User: The target is a bacterial protein of the polyketide cyclase / dehydrase and lipid transport family, possibly a single domain: MRSRHVSVWIEAPPDAVYVFASDPGEWPRWAAGLAQGGLRLTAEGWIADSPMGIVRVSFTPANTHGVLDHVVELPSGERVYNPLRVVPAGENESRCEVVFTVRQRAGMTDEQFDADVAAVEADLERLRALLER

The starting design is a 65-residue minibinder: MYEDMSGEELYEYLKENMTEEEMKEEIKEMAKELLKEGPYILQFLQYLFRNDPDTFFEVMRELYS

Modelled complex:
Amino acid sequence: MRSRHVSVWIEAPPDAVYVFASDPGEWPRWAAGLAQGGLRLTAEGWIADSPMGIVRVSFTPANTHGVLDHVVELPSGERVYNPLRVVPAGENESRCEVVFTVRQRAGMTDEQFDADVAAVEADLERLRALLER
Amino acid sequence: MYEDMSGEELYEYLKENMTEEEMKEEIKEMAKELLKEGPYILQFLQYLFRNDPDTFFEVMRELYS
């Protein structure tokens, strides 16, 4: 079982990045999979469509530690935990690094895992572009 | 005192009741003091990002300067 810690440096203050990235309604602007799935808030929480059916996304409550961890619950009932963090960086912690941990799940081929890593790299690049104005 | 307003209501209140420079200072003080202490300031700043991103980035950069 493997993981890859995918990161991007963002030339913006960590709190600015957290303000944007902690808003689940804005995630479709950078997270391509959730954009494609039509991430939306319902009475049952945040949901999105996927090739496997409707998934439920649970986000970490607002916090002061840059924690954006979220859980995707598949229609099978399998829960996928996704670590995502805004980490202060640079002089006087005035910049940041955003780190996403991609994990190879049971039954996922190396090719599928590499594709997930590449997709997250692209997502983080879109996030950087939105925040480096 | 601002807690009962939506982000839109708070933004319009600030614009209507002070100069642009006073508004930026007020928003800076909110972001400086309350970002760590409650969800309603976070929600306002999320509104500000969506609706006045130039002001948002100016204020947030000044906090770290």

How does it sit?

Reply: Mainly through helices 3 and 4. Binder Leu42, Leu45, Phe49, Phe56, Phe57 and Met60 cover a hydrophobic patch formed by target Ala16, Tyr18, Val19, Phe20 and Leu131. Around it, binder Gln46 hydrogen-bonds to target Ser22 and the Val19 backbone, and binder Tyr64 to target Asp15. Salt bridges join binder Arg50 to target Asp23 and Glu26, and binder Asp54 to target Arg133. All structures and binding effects here, however plausible, are computed rather than measured.

User: Judge the variant with threonine in place of Pro39 and lysine in place of Arg50: does binding drop?

Reply: Yes, predicted binding drops sharply. Binder Pro39 has no stable contact to lose, while Arg50 pairs with target Asp23 and Glu26. The variant cannot be placed reliably on the target, so there are no new contacts to explain the drop, and neither mutation can be blamed alone. The starting design remains the baseline.

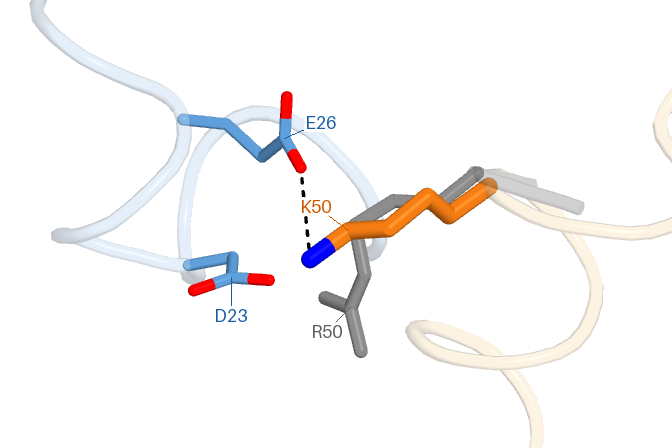
Lysine in place of Arg50 beside target Asp23 and Glu26, with the old side chain gray, the new one orange and target residues blue. Only one of the repeated predictions is pictured each time, with dashes for its possible hydrogen bonds; the text follows the consensus of the predictions, so the two can differ.

User: What is the expected outcome of leucine in place of Met30, phenylalanine in place of Leu34 and lysine in place of Arg50?

Reply: Probably improved binding. Unlike Leu34, the larger Phe34 reaches from helix 2 to target Asp15, Tyr18 and Val19. That packing plausibly outweighs the contacts lost by binder Leu42 and Phe49, and Lys50 pairing only with target Glu26. Binder position 30 stays off the interface. All three mutations enter the baseline.

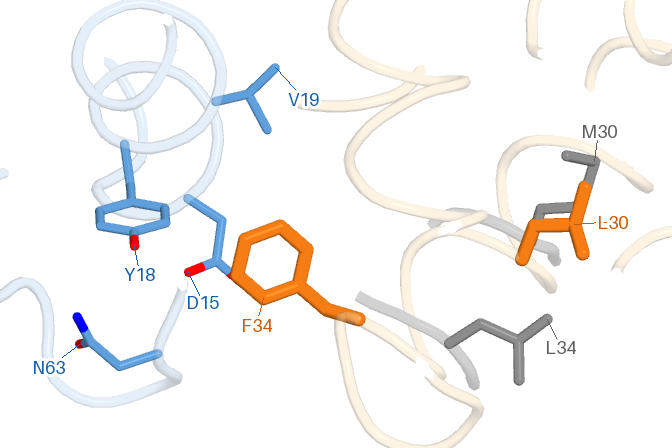
Phenylalanine in place of Leu34 and leucine in place of Met30, with target Asp15, Tyr18, Val19 and Asn63.

User: What's the verdict on isoleucine in place of Leu10, glycine in place of Glu37 and asparagine in place of Arg61?

Reply: Favorable: stronger predicted binding. The contacts don't show why. Binder positions 10, in helix 1, and 37, in a loop, make no lasting contact, and position 61 rests against target Pro13 with either side chain. This variant becomes the baseline.

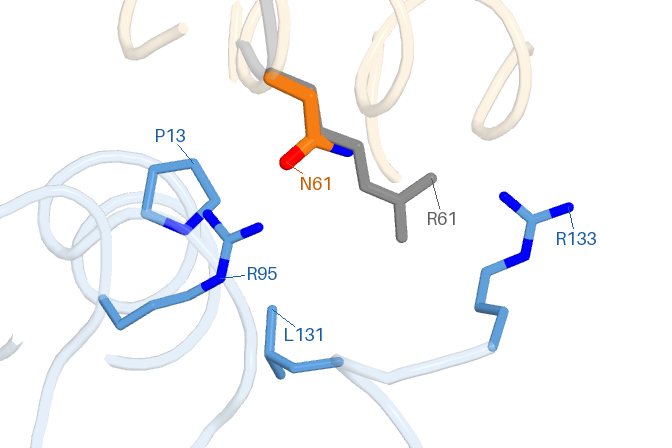
Asparagine in place of Arg61, with target Pro13, Arg95, Leu131 and Arg133.

User: Judge leucine in place of Phe56, methionine in place of Phe57 and asparagine in place of Tyr64: does binding drop?

Reply: Yes, it drops in the prediction. Helix 4 gives up three aromatic rings. Leu56 keeps target Val19 but loses Ala16, and Met57 only grazes the surface where phenylalanine lies against target Leu131 and Arg133. Asn64 shifts to target Asn92 and Glu93, abandoning tyrosine's packing and its hydrogen bond to target Asp15. Thinner coverage is the likely cost. The baseline stays.

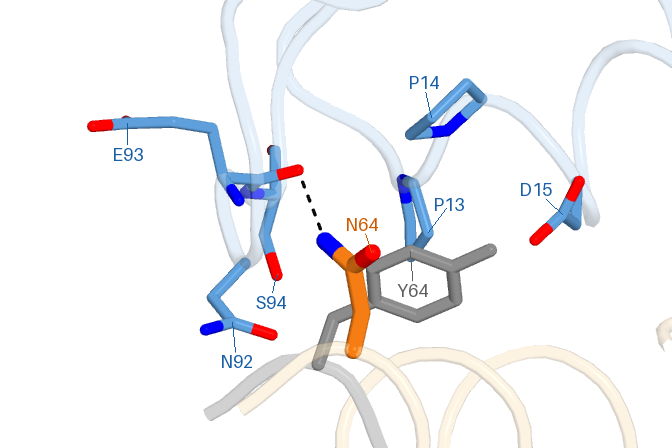
Asparagine in place of Tyr64, with target Pro13, Pro14, Asp15, Asn92, Glu93 and Ser94.

User: What should I expect from arginine in place of Gln46, valine in place of Phe57 and histidine in place of Met60?

Reply: Probably much weaker binding, with no dependable placement on the target. The mutations disturb Gln46's hydrogen bonds, Phe57's cover of target Leu131 and Arg133, and Met60's fit against target Asp15 and Ala16. Any of these could matter, and none of the mutations is kept.

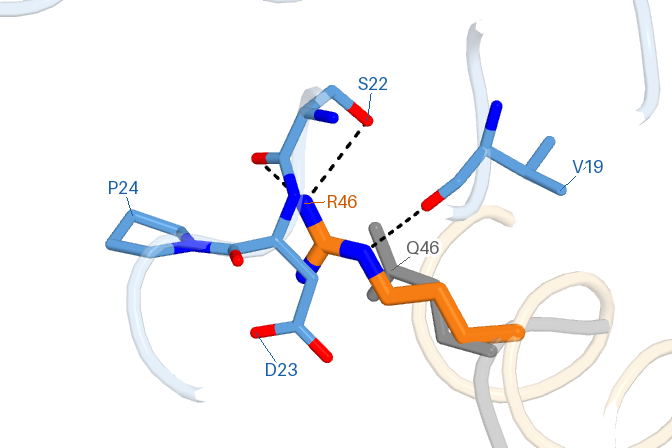
Arginine in place of Gln46, with target Val19, Ser22, Asp23 and Pro24.

User: What's the verdict on arginine in place of Lys50, valine in place of Phe56 and aspartate in place of Phe57?

Reply: Unfavorable: weaker modelled binding. Arg50 adds a salt bridge to target Asp23, and Asp57 forms one with target Arg133. But both phenylalanines' packing disappears, as does Gln46's bond to the target backbone. The charge pairs apparently cannot make up for this, so the baseline stands.

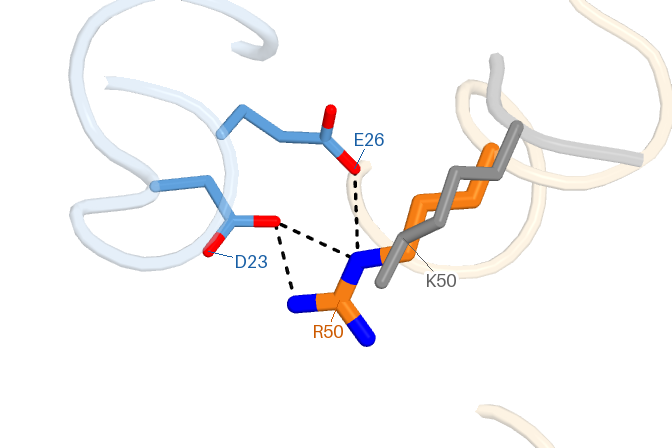
Arginine in place of Lys50, with target Asp23 and Glu26.

User: Judge alanine in place of Leu35, threonine in place of Pro39 and leucine in place of Phe49: does binding drop?

Reply: No, predicted binding climbs. Ala35 largely withdraws from target Asn63 and Thr64, while Thr39, in helix 3, settles against Ala62 and Asn63 of that same loop. Binder Leu42 gains target Tyr18 and Ala62, and Leu49 keeps target Phe20. Closer packing by helix 3 may explain the gain, despite less contact with target Val19. Thr39 also appears in the first variant, so its value seems to depend on context. All three mutations join the baseline.

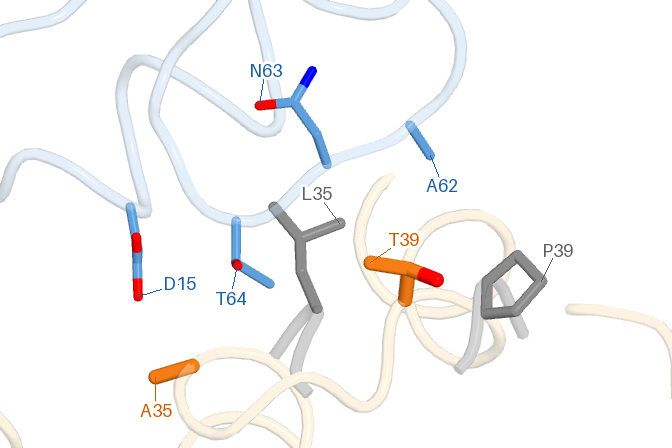
Alanine in place of Leu35 and threonine in place of Pro39, the old binder overlaid on the new pose, with target Asp15, Ala62, Asn63 and Thr64.

User: What is the expected outcome of arginine in place of Leu49, isoleucine in place of Pro53 and tyrosine in place of Phe56?

Reply: Probably greatly diminished binding, in a different pose. Binder position 49 leaves target Phe20 for Tyr18 and Asn63, position 53 moves from near target Arg133 to Thr64, and Tyr56 holds target Val19 without Ala16. A charge on the hydrophobic patch may drive the rearrangement, though that mutation is not isolated. The baseline is unchanged.

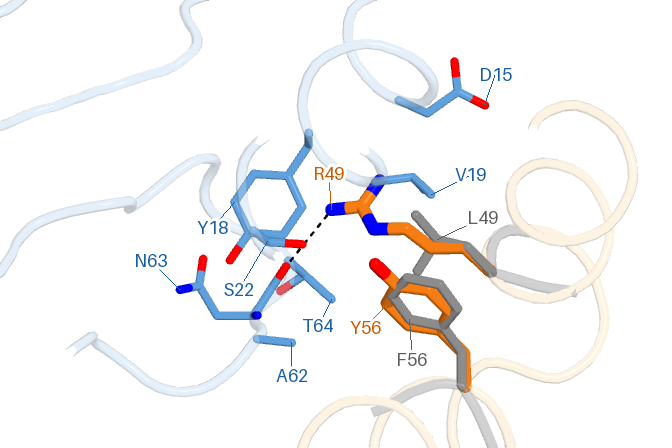
Arginine in place of Leu49 and tyrosine in place of Phe56, the old binder overlaid on the new pose, with target Asp15, Tyr18, Val19, Ser22, Ala62, Asn63 and Thr64.

User: What's the verdict on serine in place of Ala35, aspartate in place of Pro53 and arginine in place of Tyr64?

Reply: Indifferent: no real change is predicted. Binder positions 35 and 53 still only brush the target. Arg64 keeps tyrosine's packing against target Pro13 and Ser94, loses Pro14, and forms salt bridges with target Asp15 and Glu93. That looks like an even trade at this acidic edge. The variant is not adopted.

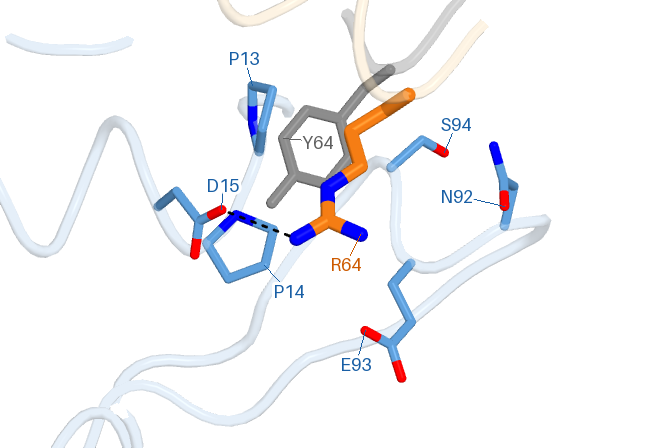
Arginine in place of Tyr64, with target Pro13, Pro14, Asp15, Asn92, Glu93 and Ser94.

User: Judge methionine in place of both Leu42 and Leu49, with alanine in place of Pro53: does binding drop?

Reply: Yes, computed binding drops steeply. All three positions keep their partners, but binder Thr39 loses target Ala62 and Asn63. Flexible methionines may seat helix 3 less firmly than branched leucines, though the contacts hardly explain so large a fall. The baseline holds.

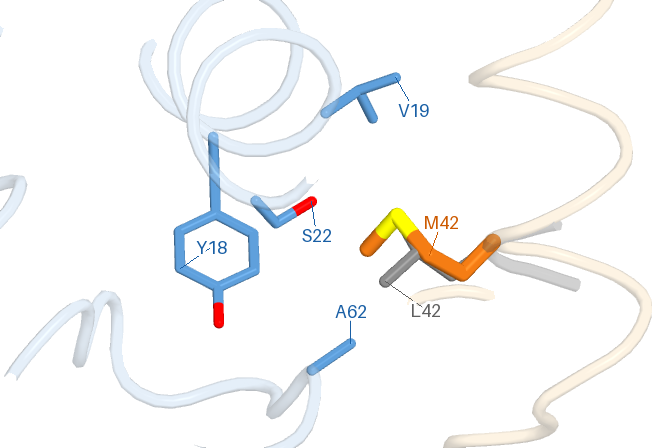
Methionine in place of Leu42, with target Tyr18, Val19, Ser22 and Ala62.

User: What should I expect from tyrosine in place of Gln46 and glutamate in place of Pro53?

Reply: Probably far weaker binding. Tyr46 still touches target Asp23 but loses Val19 and the hydrogen bond to Ser22, and binder Leu42 slips off target Tyr18. The bulky ring seems a poor substitute for glutamine's amide, even with Glu53 gaining a salt bridge to target Arg133. Neither mutation is kept.

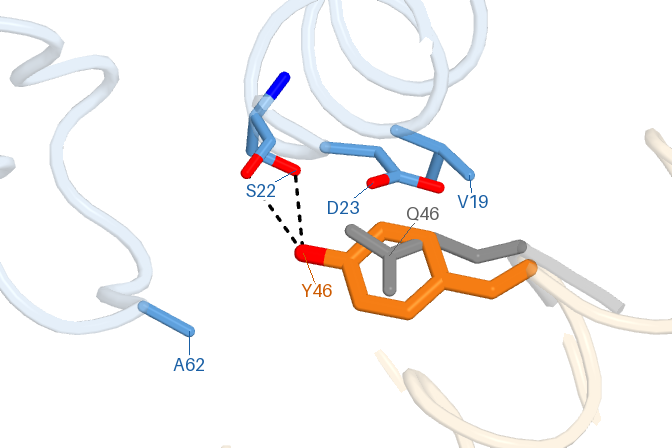
Tyrosine in place of Gln46, with target Val19, Ser22, Asp23 and Ala62.

User: What's the verdict on methionine in place of Gln46 and histidine in place of Lys50?

Reply: Unfavorable: weaker predicted binding. Met46 is about glutamine's size, but lies against target Ser22 without the hydrogen bond. His50 scarcely reaches target Glu26, whereas lysine in this baseline pairs with both Asp23 and Glu26. Either polar loss could be responsible. The baseline stays.

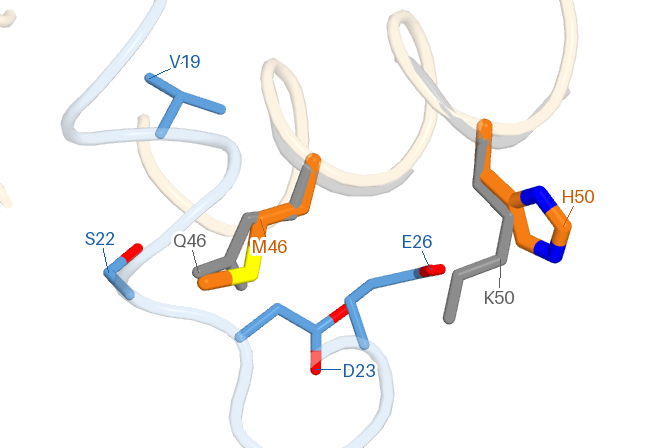
Methionine in place of Gln46 and histidine in place of Lys50, with target Val19, Ser22, Asp23 and Glu26.

User: Judge glutamate in place of Asp4 and alanine in place of Gly38: does binding drop?

Reply: No, it is predicted to climb. Both sit in binder loops and neither engages the target before or after, so contacts give no explanation. Alanine might stiffen the turn into helix 3, but that is conjecture. Both mutations enter the baseline.

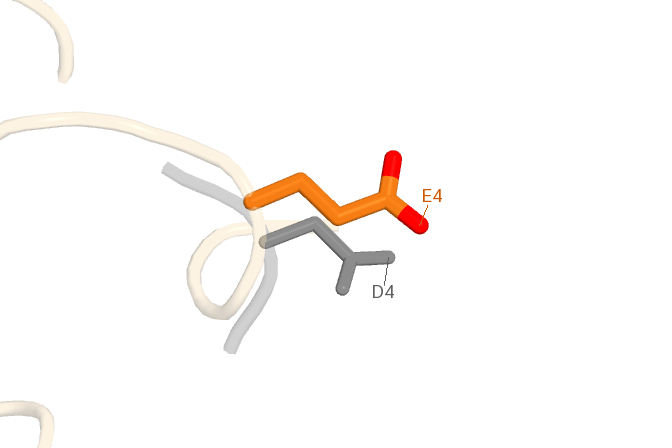
Glutamate in place of Asp4, with no target residue close enough to draw.

User: What is the expected outcome of asparagine in place of Glu16 and phenylalanine in place of Met18?

Reply: Probably unchanged binding. These binder positions, in helix 1 and the following loop, remain off the interface. Binder Phe57 loses target Leu131 at no evident cost. The baseline is retained.

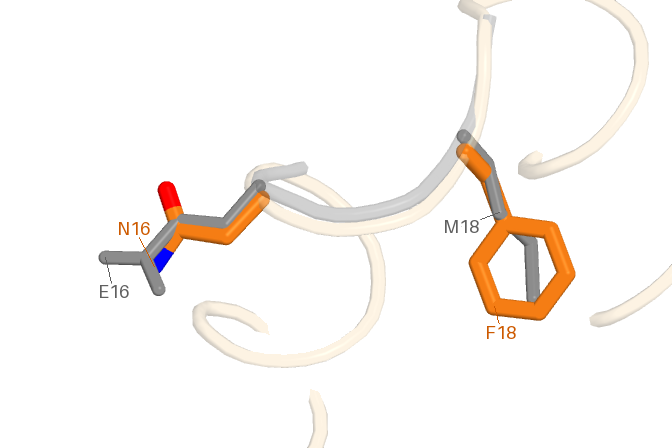
Asparagine in place of Glu16 and phenylalanine in place of Met18, with no target residue near enough to show.

User: What's the verdict on phenylalanine in place of Leu45 and alanine in place of Ser65?

Reply: Unfavorable: weaker computed binding. Phe45 meets target Val19 just as leucine does, and the binder's last residue stays free. Elsewhere, binder Phe34 shifts from target Tyr18 to Asp15 and Val19, Pro53 loses its backbone hydrogen bond to target Arg133, and Phe57 leaves target Leu131. The larger ring may jostle the surrounding interface. Neither mutation is carried forward.

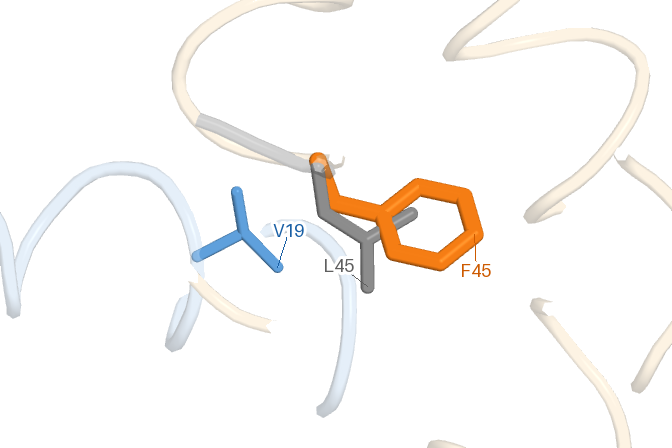
Phenylalanine in place of Leu45, with target Val19.

User: Judge histidine in place of Glu20, lysine in place of Glu29 and arginine in place of Lys32: does binding drop?

Reply: No, predicted binding holds steady. None of these helix 2 positions engages the target either way, which may be why the charge changes are tolerated. Binder Phe57 loses target Leu131 and Met60 loses target Asp15 without apparent penalty. The baseline does not change.

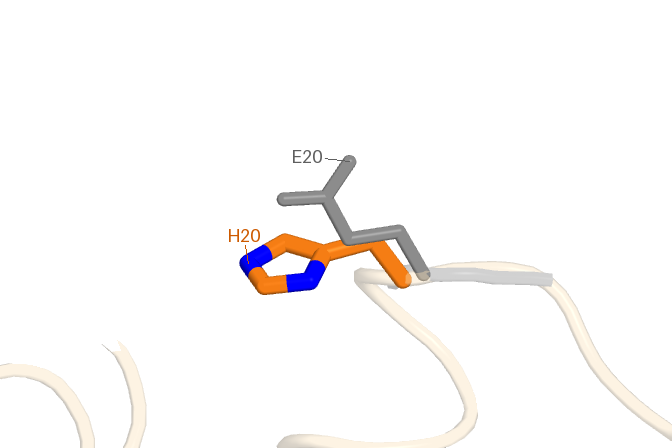
Histidine in place of Glu20, with no target residue close enough to draw.

User: What should I expect from lysine in place of Glu29, phenylalanine in place of Leu45 and valine in place of Leu63?

Reply: Probably diminished binding. Binder positions 29 and 63 stay out of contact, and Phe45 retains target Val19. Binder Phe34 again picks up target Asp15 and Val19, while Leu42 loses target Ala62. Two weaker variants now share Phe45, which suggests excess bulk there, although it never appears alone. The baseline stands.

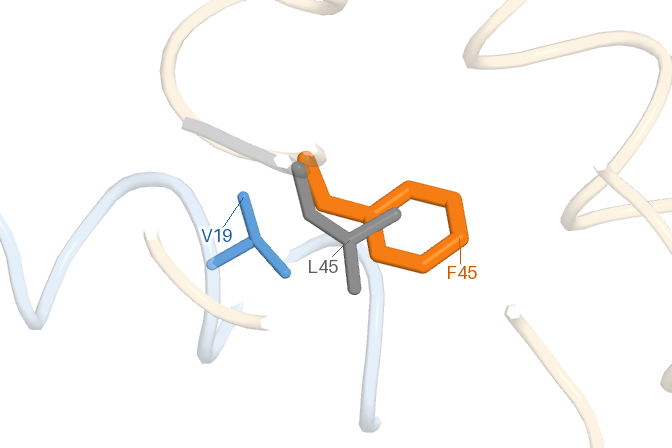
Phenylalanine in place of Leu45, beside target Val19.

User: Which design is best overall, and what does this target want?

Reply: The current baseline, predicted to bind far better than the start, with a confidently modelled interface: MYEEMSGEEIYEYLKENMTEEEMKEEIKELAKEFAKGATYILQFLQYLLKNDPDTFFEVMNELYS

It carries Glu4, Ile10, Leu30, Phe34, Ala35, Gly37, Ala38, Thr39, Leu49, Lys50 and Asn61.

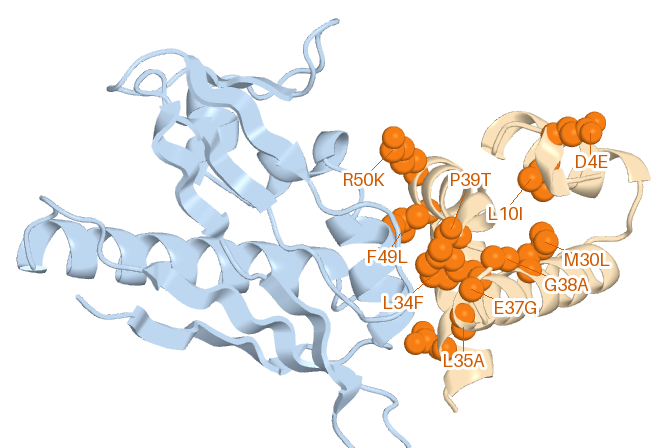
The whole final complex, target pale blue and binder pale orange, with side chains that differ from the start as orange spheres.

Because the mutations come in groups, preferences at single positions are inferences. The predictions favor a hydrophobic center: binder leucines at 42, 45 and 49 over target Tyr18, Val19 and Phe20, with Phe34 on target Tyr18 and Thr39 against target Ala62 and Asn63. From helix 4, they favor Phe56 and Met60 around target Ala16, and Phe57 by target Leu131 and Arg133.

At the rim, they favor matched polar partners: Gln46 for target Ser22, Lys50 for target Glu26, Asp54 for target Arg133, and tyrosine or arginine at 64 for target Asp15. They disfavor variants that replace binder Gln46, strip the rings from 56 and 57, enlarge 45, put a charge at 49, or use methionine at both 42 and 49. Extra salt bridges do not appear to compensate for disrupted central packing.